Point mutations in a minibinder against bacterial PurS

The target is PurS, a subunit of bacterial phosphoribosylformylglycinamidine synthase: MIVAVNVHLKKGVLDPQGKAVHHALETLGFKDVDGVRVGKQILLDINTDDKEKAIEIAKKAADELLANPVIENYEIEVK

The starting design is a minibinder of 88 residues: QSVAERMKEKIEERGGTFELEPNGDFSGSVVRKDGSLVFVSASNLPPYALYAALLLDPNGKMVSFRDFIVPESEKDRADEELKKIALQ

The two are predicted to dock like this:
Amino acid sequence: MIVAVNVHLKKGVLDPQGKAVHHALETLGFKDVDGVRVGKQILLDINTDDKEKAIEIAKKAADELLANPVIENYEIEVK
Amino acid sequence: QSVAERMKEKIEERGGTFELEPNGDFSGSVVRKDGSLVFVSASNLPPYALYAALLLDPNGKMVSFRDFIVPESEKDRADEELKKIALQ
């Protein structure tokens, strides 16, 4: 079963990746883009058919490794 | 003079832009001699410093996009690394 962990910086933090992309888009003429935020999607191939168990495994992985709770939030999405 | 302040001076000497905040956050861009574009940024979020560098070729296509996070004790080294990338 494929479960996505979508990781991004907490709201209100300057996102350096977003800032760099936004600046580049402005330079390329995309002047109607008011902001950019960049995150990562971590796809977990979990060996189970139980959706609730897969979400629990993904949440534990995110809490323990995949997201830094000081600076990041995450959402879990079953694919 | 901080590494970020020297970075600002060097980028602006080359006709680029560089905005530096009192807390050490920065965002800048510069065009290299071969026409490639470099965009750099940093965010100070204790106990970390977060960085990005984006390189476009002269036609505006992405060549590389790097990001990294360091402990704030390594900020001067990380700023120096970004300066080196920007000023190649």
């Amino acid at each position: 079963m494929i479960v996505a962990v979508n990781v991004h910086l907490k709201k209100g933090v300057l996102d350096p990746q977003g800032k760099a992309v936004h600046h580049a888009l402005e330079t390329l003429g995309f002047k109607d883009v008011d902001g950019v935020r960049v995150g990562k999607q971590i796809l977990l191939d979990i060996n189970t058919d139980d959706k609730e168990k897969a979400i629990e495994i993904a949440k534990k992985a995110a809490d323990e490794l995949l997201a830094n709770p000081v600076i990041e939030n995450y959402e879990i999405e079953v694919k | 003079q901080s590494v970020a302040e020297r970075m600002k001076e060097k980028i602006e000497e080359r006709g680029g832009t560089f905005e530096l905040e009192p807390n050490g956050d920065f965002s800048g861009s510069v065009v290299r001699k071969d026409g490639s574009l470099v965009f750099v940024s940093a965010s100070n979020l204790p106990p970390y410093a977060l960085y990005a560098a984006l390189l476009l070729d002269p036609n505006g296509k992405m060549v590389s996009f790097r990001d990294f996070i360091v402990p704030e004790s390594e900020k001067d080294r990380a700023d120096e690394e970004l300066k080196k990338i920007a000023l190649q």

The site on the target has two parts. A helix presents P16, Q17, K19, A20, V21, H23, A24 and T27, with the loop residue V38 nearby. Next to it lies a mostly nonpolar patch formed by the strand residue L9 and loop residues including V13, L14, N68, V70 and I71.

The binder meets this surface with its third strand (F39, S41, S43, L45), fourth strand (Y48, L50, A52, L54) and fifth strand (F65, D67), while S27 on its second strand touches target K19. All structures here are computed rather than measured, and each effect on binding is a judgment drawn from how a structure predictor rates the interface.

The first variant is S41A, on the binder's third strand. The serine lies against target P16 and K19 and hydrogen bonds to the backbone of P16. The variant ranks better and becomes the best design so far. Alanine keeps both packing contacts while giving up the hydrogen bond. A hydroxyl must shed water to enter an interface, and here the bond it forms may not repay that cost.

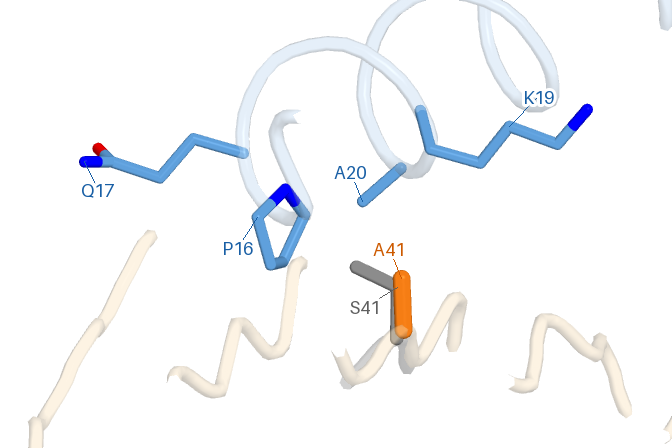
Binder mutation S41A, with the old side chain in gray, the new one in orange, and target P16, Q17, K19 and A20 in blue. Throughout, dashed lines are the polar contacts of just the one model drawn; the discussion ignores those that don't recur across predictions.

With A41 in place, Y51I changes a fourth-strand tyrosine that only grazes target P16. Computed binding goes down sharply, and the binder can no longer be placed on the target with confidence. So light a contact does not explain the loss. Side chains alternate faces along a strand, so Y51 probably points away from its neighbors L50 and A52 and may support the binder's own fold.

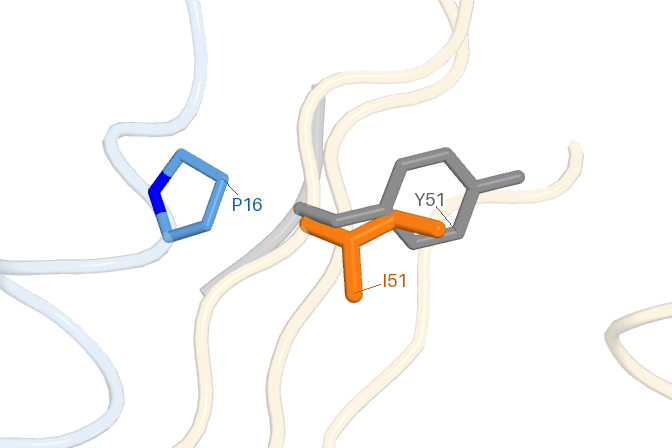
Binder mutation Y51I, shown with target P16.

Y48D puts an aspartate on the fourth strand. In the best design so far, the tyrosine here rests on target I71 and hydrogen bonds to target N68. The variant is a poorer predicted binder. D48 makes no lasting contact and binder L45 loses its contact with I71, although binder D67 gains a hydrogen bond to target Q17. Aspartate is probably too short and too polar to stand in for the ring.

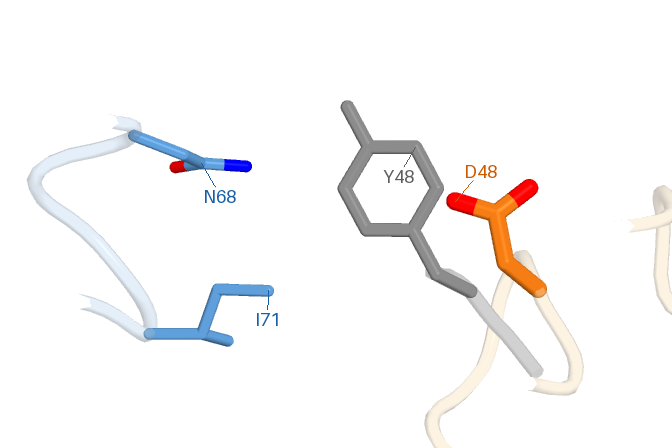
Binder mutation Y48D beside target N68 and I71.

S43G removes a third-strand side chain that touches target L14 and P16 and hydrogen bonds to the L14 backbone. This mutation is predicted to be very damaging, and no reliable complex emerges. The hydroxyl may help fix the strand against the target loop, and glycine's flexibility may also weaken the strand. Binder S41 and S43 both start out bonded to the target backbone, so the presence of such a bond says little about whether a residue can be replaced.

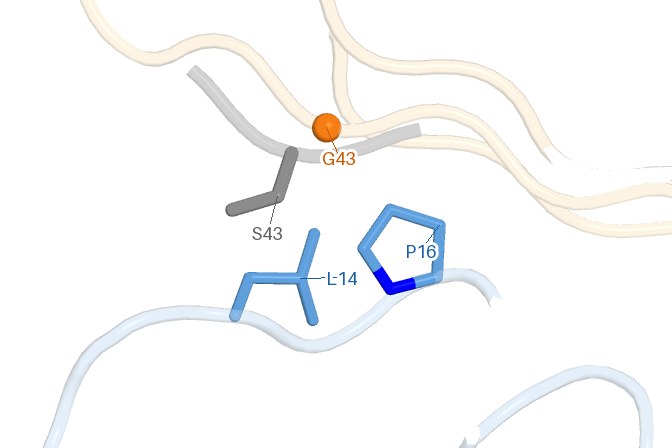
Binder mutation S43G next to target L14 and P16.

A42V enlarges a third-strand alanine that has only marginal contact with target L14 and P16. It ranks far worse than the best design so far, with no dependable binding geometry. Lying between binder A41 and S43, this side chain likely faces the binder's interior, where there may be no room for two more methyl groups.

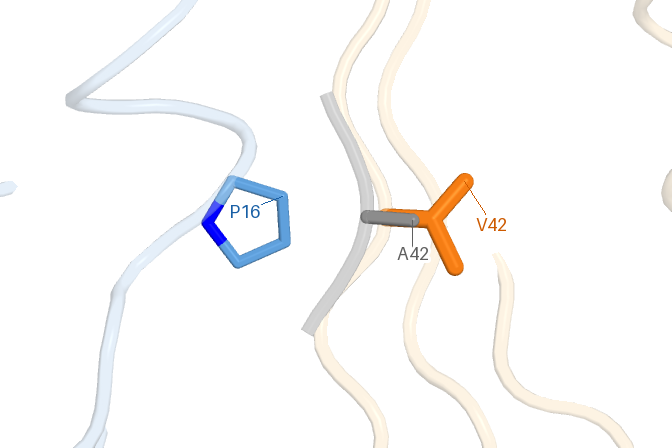
Binder mutation A42V, shown with target P16.

In L50P, proline replaces a fourth-strand leucine that sits against target L9 and P16. Computed binding goes down. P50 still touches P16 but no longer reaches L9, while binder D67 picks up a hydrogen bond to target Q17. The shorter nonpolar reach is a plausible cause, and proline also lacks the backbone NH used in strand pairing.

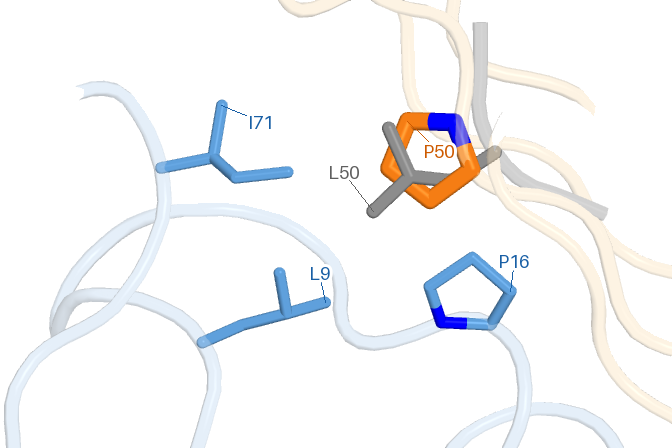
Binder mutation L50P among target L9, P16 and I71.

Further along that strand, L54R replaces the leucine covering A20 and V21 on the target helix. The result is a much poorer predicted binder whose position on the target is uncertain. Alanine and valine offer no partner for a charge, so a long, charged arginine is probably a bad match for the space that leucine fills.

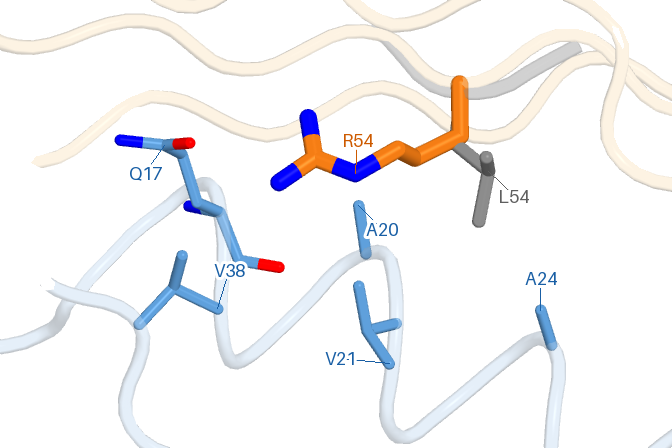
Binder mutation L54R, laid onto the earlier design's pose, with target Q17, A20, V21, A24 and V38.

Y48M exchanges the tyrosine that contacts target N68 and I71 for a flexible, nonpolar methionine. The variant ranks worse. M48 only brushes those residues, the hydrogen bond is gone, and binder L45 again loses touch with I71. Taken with Y48D, this suggests that nonpolar character alone is not enough, and that tyrosine's shape helps organize this end of the interface.

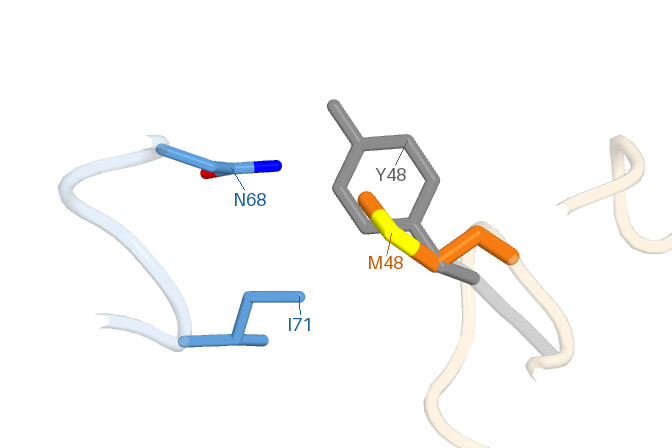
Binder mutation Y48M beside target N68 and I71.

F65Y adds a hydroxyl to the fifth-strand phenylalanine, which in the best design so far nestles against target Q17, V21 and V38. Computed binding falls steeply, and the prediction settles on no trustworthy arrangement. One possibility is that the ring tip sits close to the two valines, where an added hydroxyl would be crowded and lack a partner.

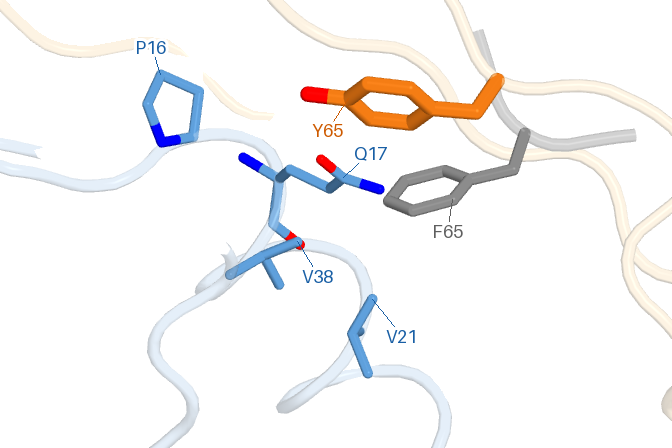
Binder mutation F65Y with target P16, Q17, V21 and V38.

F65D replaces the same ring, with its contacts to target Q17, V21 and V38, by a small acid. This is predicted to be damaging, though less so than F65Y. D65 hydrogen bonds to Q17 but leaves both valines, and the polar bond apparently cannot make up for that packing. Aspartate may fare less badly than tyrosine because it is small enough to avoid crowding.

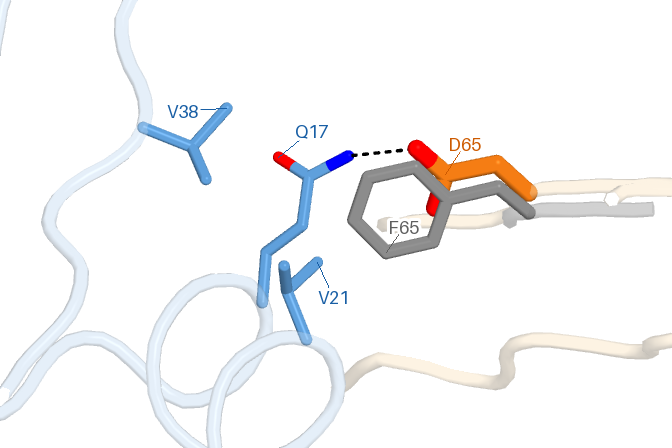
Binder mutation F65D with target Q17, V21 and V38.

F39Y alters the third-strand phenylalanine that lies along the target helix over A20, H23, A24 and T27. The variant ranks far worse and yields no convincing complex. There are no new contacts to interpret, but the result suggests that this ring occupies a snug site with little tolerance for a polar group.

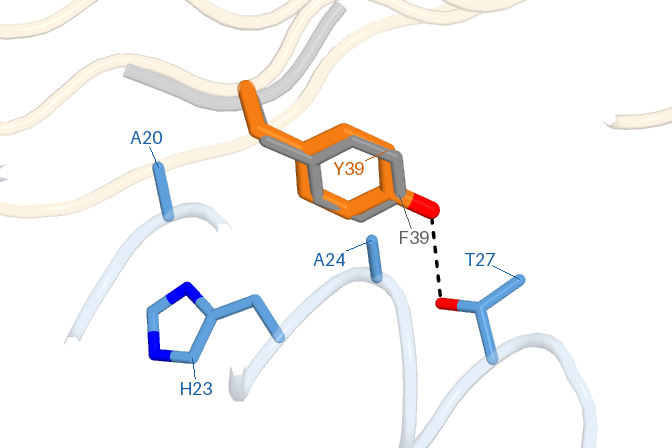
Binder mutation F39Y against target A20, H23, A24 and T27.

L50V shortens the leucine that touches target L9 and P16 while keeping it nonpolar. It is a far poorer predicted binder, and its docking is left unresolved. Valine generally suits strands, so lost reach toward L9 is a reasonable guess that also fits L50P. The contacts do not explain why valine fares worse than proline.

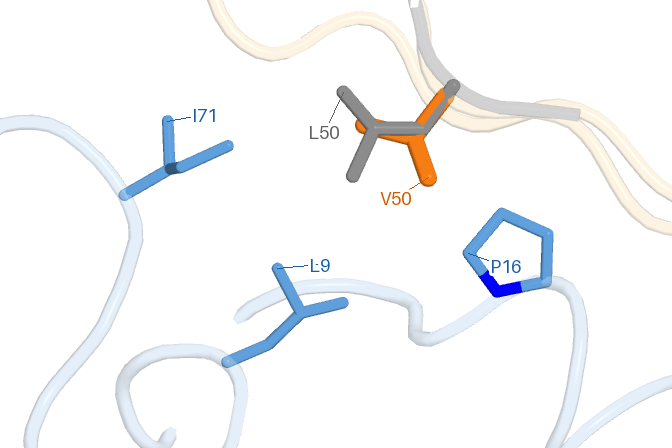
Binder mutation L50V, laid onto the earlier design's pose, with target L9, P16 and I71.

A42W puts the largest side chain in place of the alanine that skims target L14 and P16. The mutation is predicted to be severely damaging, leaving no credible placement for the binder. Valine and tryptophan differ greatly in shape yet share an outcome, which supports the idea that the binder has room only for a small residue here.

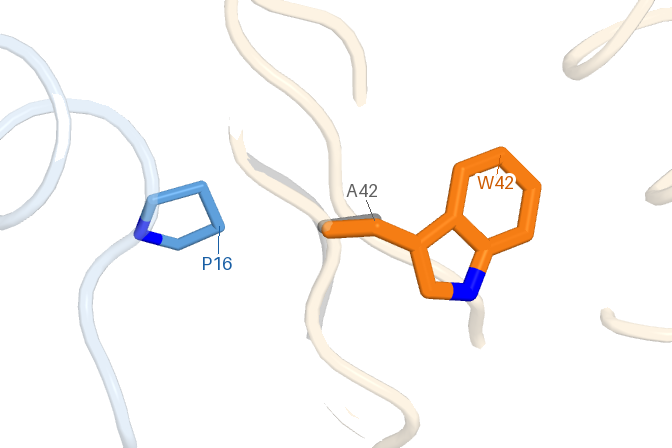
Binder mutation A42W, shown with target P16.

L54V trades the leucine over target A20 and V21 for a smaller nonpolar residue. Computed binding drops a long way, and the model is unsure how the two proteins meet. Charge therefore cannot be the whole story at this position. Together, the arginine and valine variants suggest a need for leucine's length and shape as well as its nonpolar surface.

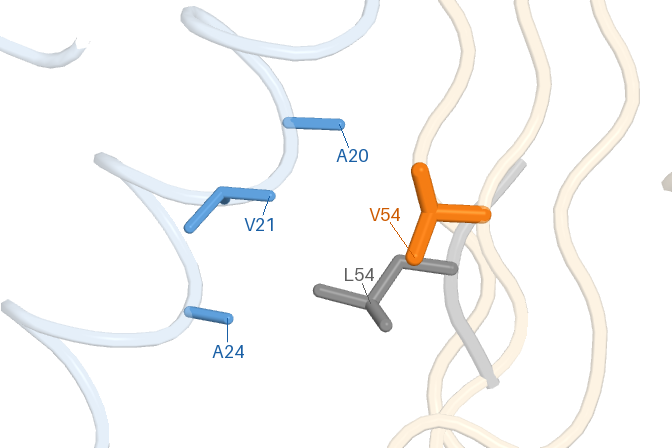
Binder mutation L54V facing target A20, V21 and A24.

L45Y introduces an aromatic ring on the third strand, where leucine contacts target V13 and I71. This variant is a better predicted binder, so the best design so far becomes S41A + L45Y. Y45 touches the same two residues and shows no new hydrogen bond. Its broad, flat ring may cover these nonpolar loop side chains more fully, although the contacts alone do not establish that.

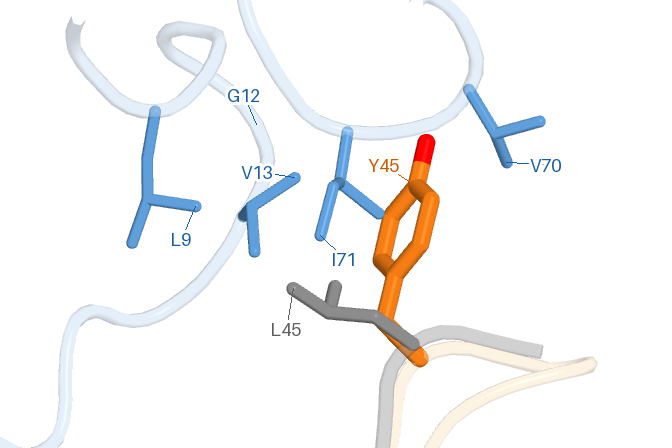
Binder mutation L45Y among target L9, G12, V13, V70 and I71.

On that background, I69W enlarges a fifth-strand isoleucine that scarcely reaches target I71. The variant ranks worse. W69 does settle against I71, but binder S43 loses its contact with target P16. The bulky ring may gain a contact at the edge by nudging the sheet out of position near the center.

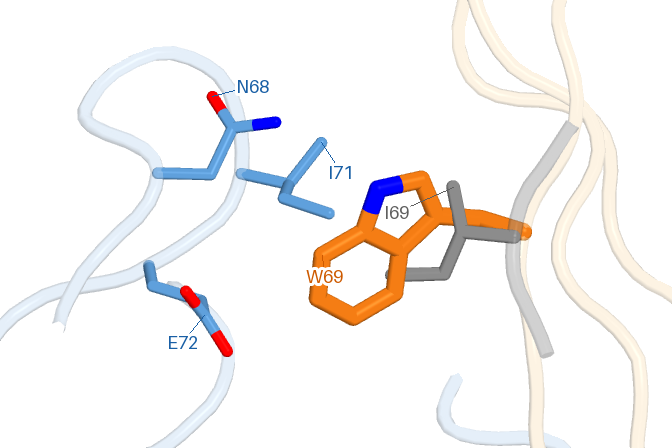
Binder mutation I69W near target N68, I71 and E72.

A41I places a larger, branched residue at a position where alanine now touches only target P16. Computed binding goes down substantially. I41 contacts target P16, K19 and A20, but binder F39 loses target T27 and binder F65 loses target V38. Isoleucine likely acts as a wedge between sheet and helix, adding local contacts at the expense of both phenylalanines.

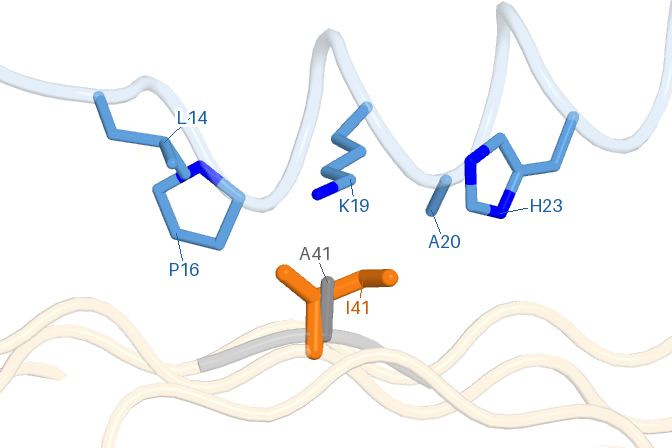
Binder mutation A41I with target L14, P16, K19, A20 and H23.

F39D substitutes aspartate for the ring spanning target A20, H23, A24 and T27. It ranks far below the best design so far, and no well-defined complex is predicted. A short, charged side chain probably cannot cover this stretch of helix. As with F39Y, making the position more polar appears costly.

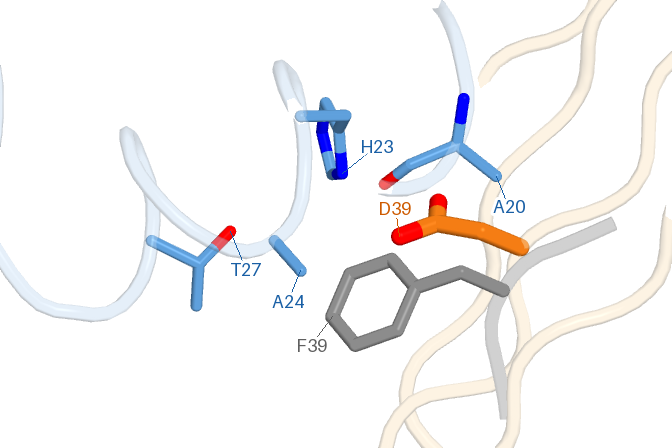
Binder mutation F39D against target A20, H23, A24 and T27.

I69T puts a smaller, more polar threonine in place of the isoleucine that lightly touches target I71. The mutation is predicted to be advantageous and is kept. T69 also makes only a glancing contact with I71, and binder Y48 loses its hydrogen bond to target N68, so the contacts do not account for the gain. Threonine may simply suit a partly exposed strand position at the rim.

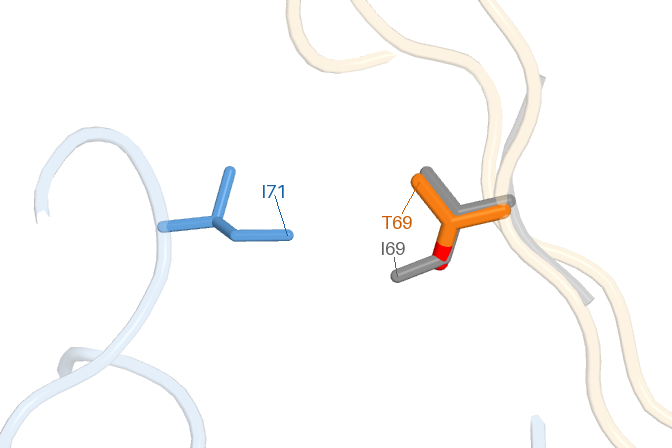
Binder mutation I69T near target I71.

The best design overall is S41A + L45Y + I69T, which ranks far better than the start and has a confidently predicted interface. Its sequence is: QSVAERMKEKIEERGGTFELEPNGDFSGSVVRKDGSLVFVAASNYPPYALYAALLLDPNGKMVSFRDFTVPESEKDRADEELKKIALQ

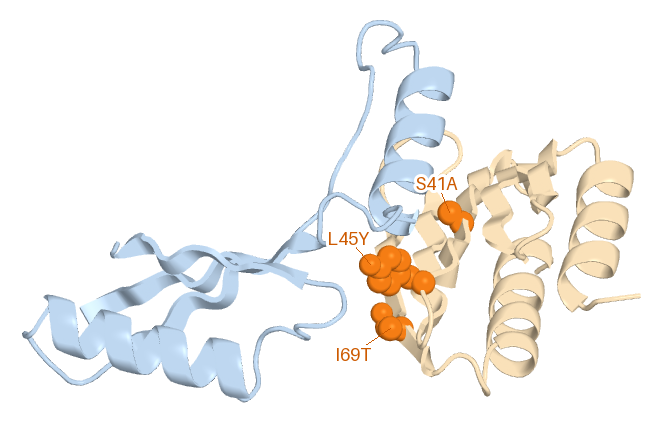
The whole final complex, with the target in pale blue, the binder in pale orange, and the side chains changed by S41A + L45Y + I69T as orange spheres.

Against this target, the predictions favor a sheet whose nonpolar side chains closely fit the helix and its neighboring loops. Binder F39 covers target A20, H23, A24 and T27, binder L54 covers A20 and V21, binder F65 meets Q17, V21 and V38, and binder L50 bridges L9 and P16. Even conservative changes are best avoided here, since tyrosine for either phenylalanine or valine for either leucine sharply lowers computed binding. The charged residues tried at 39, 54 and 65 and proline at 50 also rank worse.

Near target P16, the predictions favor small binder residues: alanine at 41 and 42, and serine rather than glycine at 43, where it bonds to the target L14 backbone. Over the loops bearing target V13, N68, V70 and I71, they favor tyrosine at binder 45 and 48, with Y48 resting on N68 and V70 in the final design even without its hydrogen bond. Positions that hardly touch the target matter too, with tyrosine preferred at binder 51 and threonine at 69. Extra bulk at 41 or 69 is best avoided, because the contacts it adds in the models come with losses elsewhere in the interface.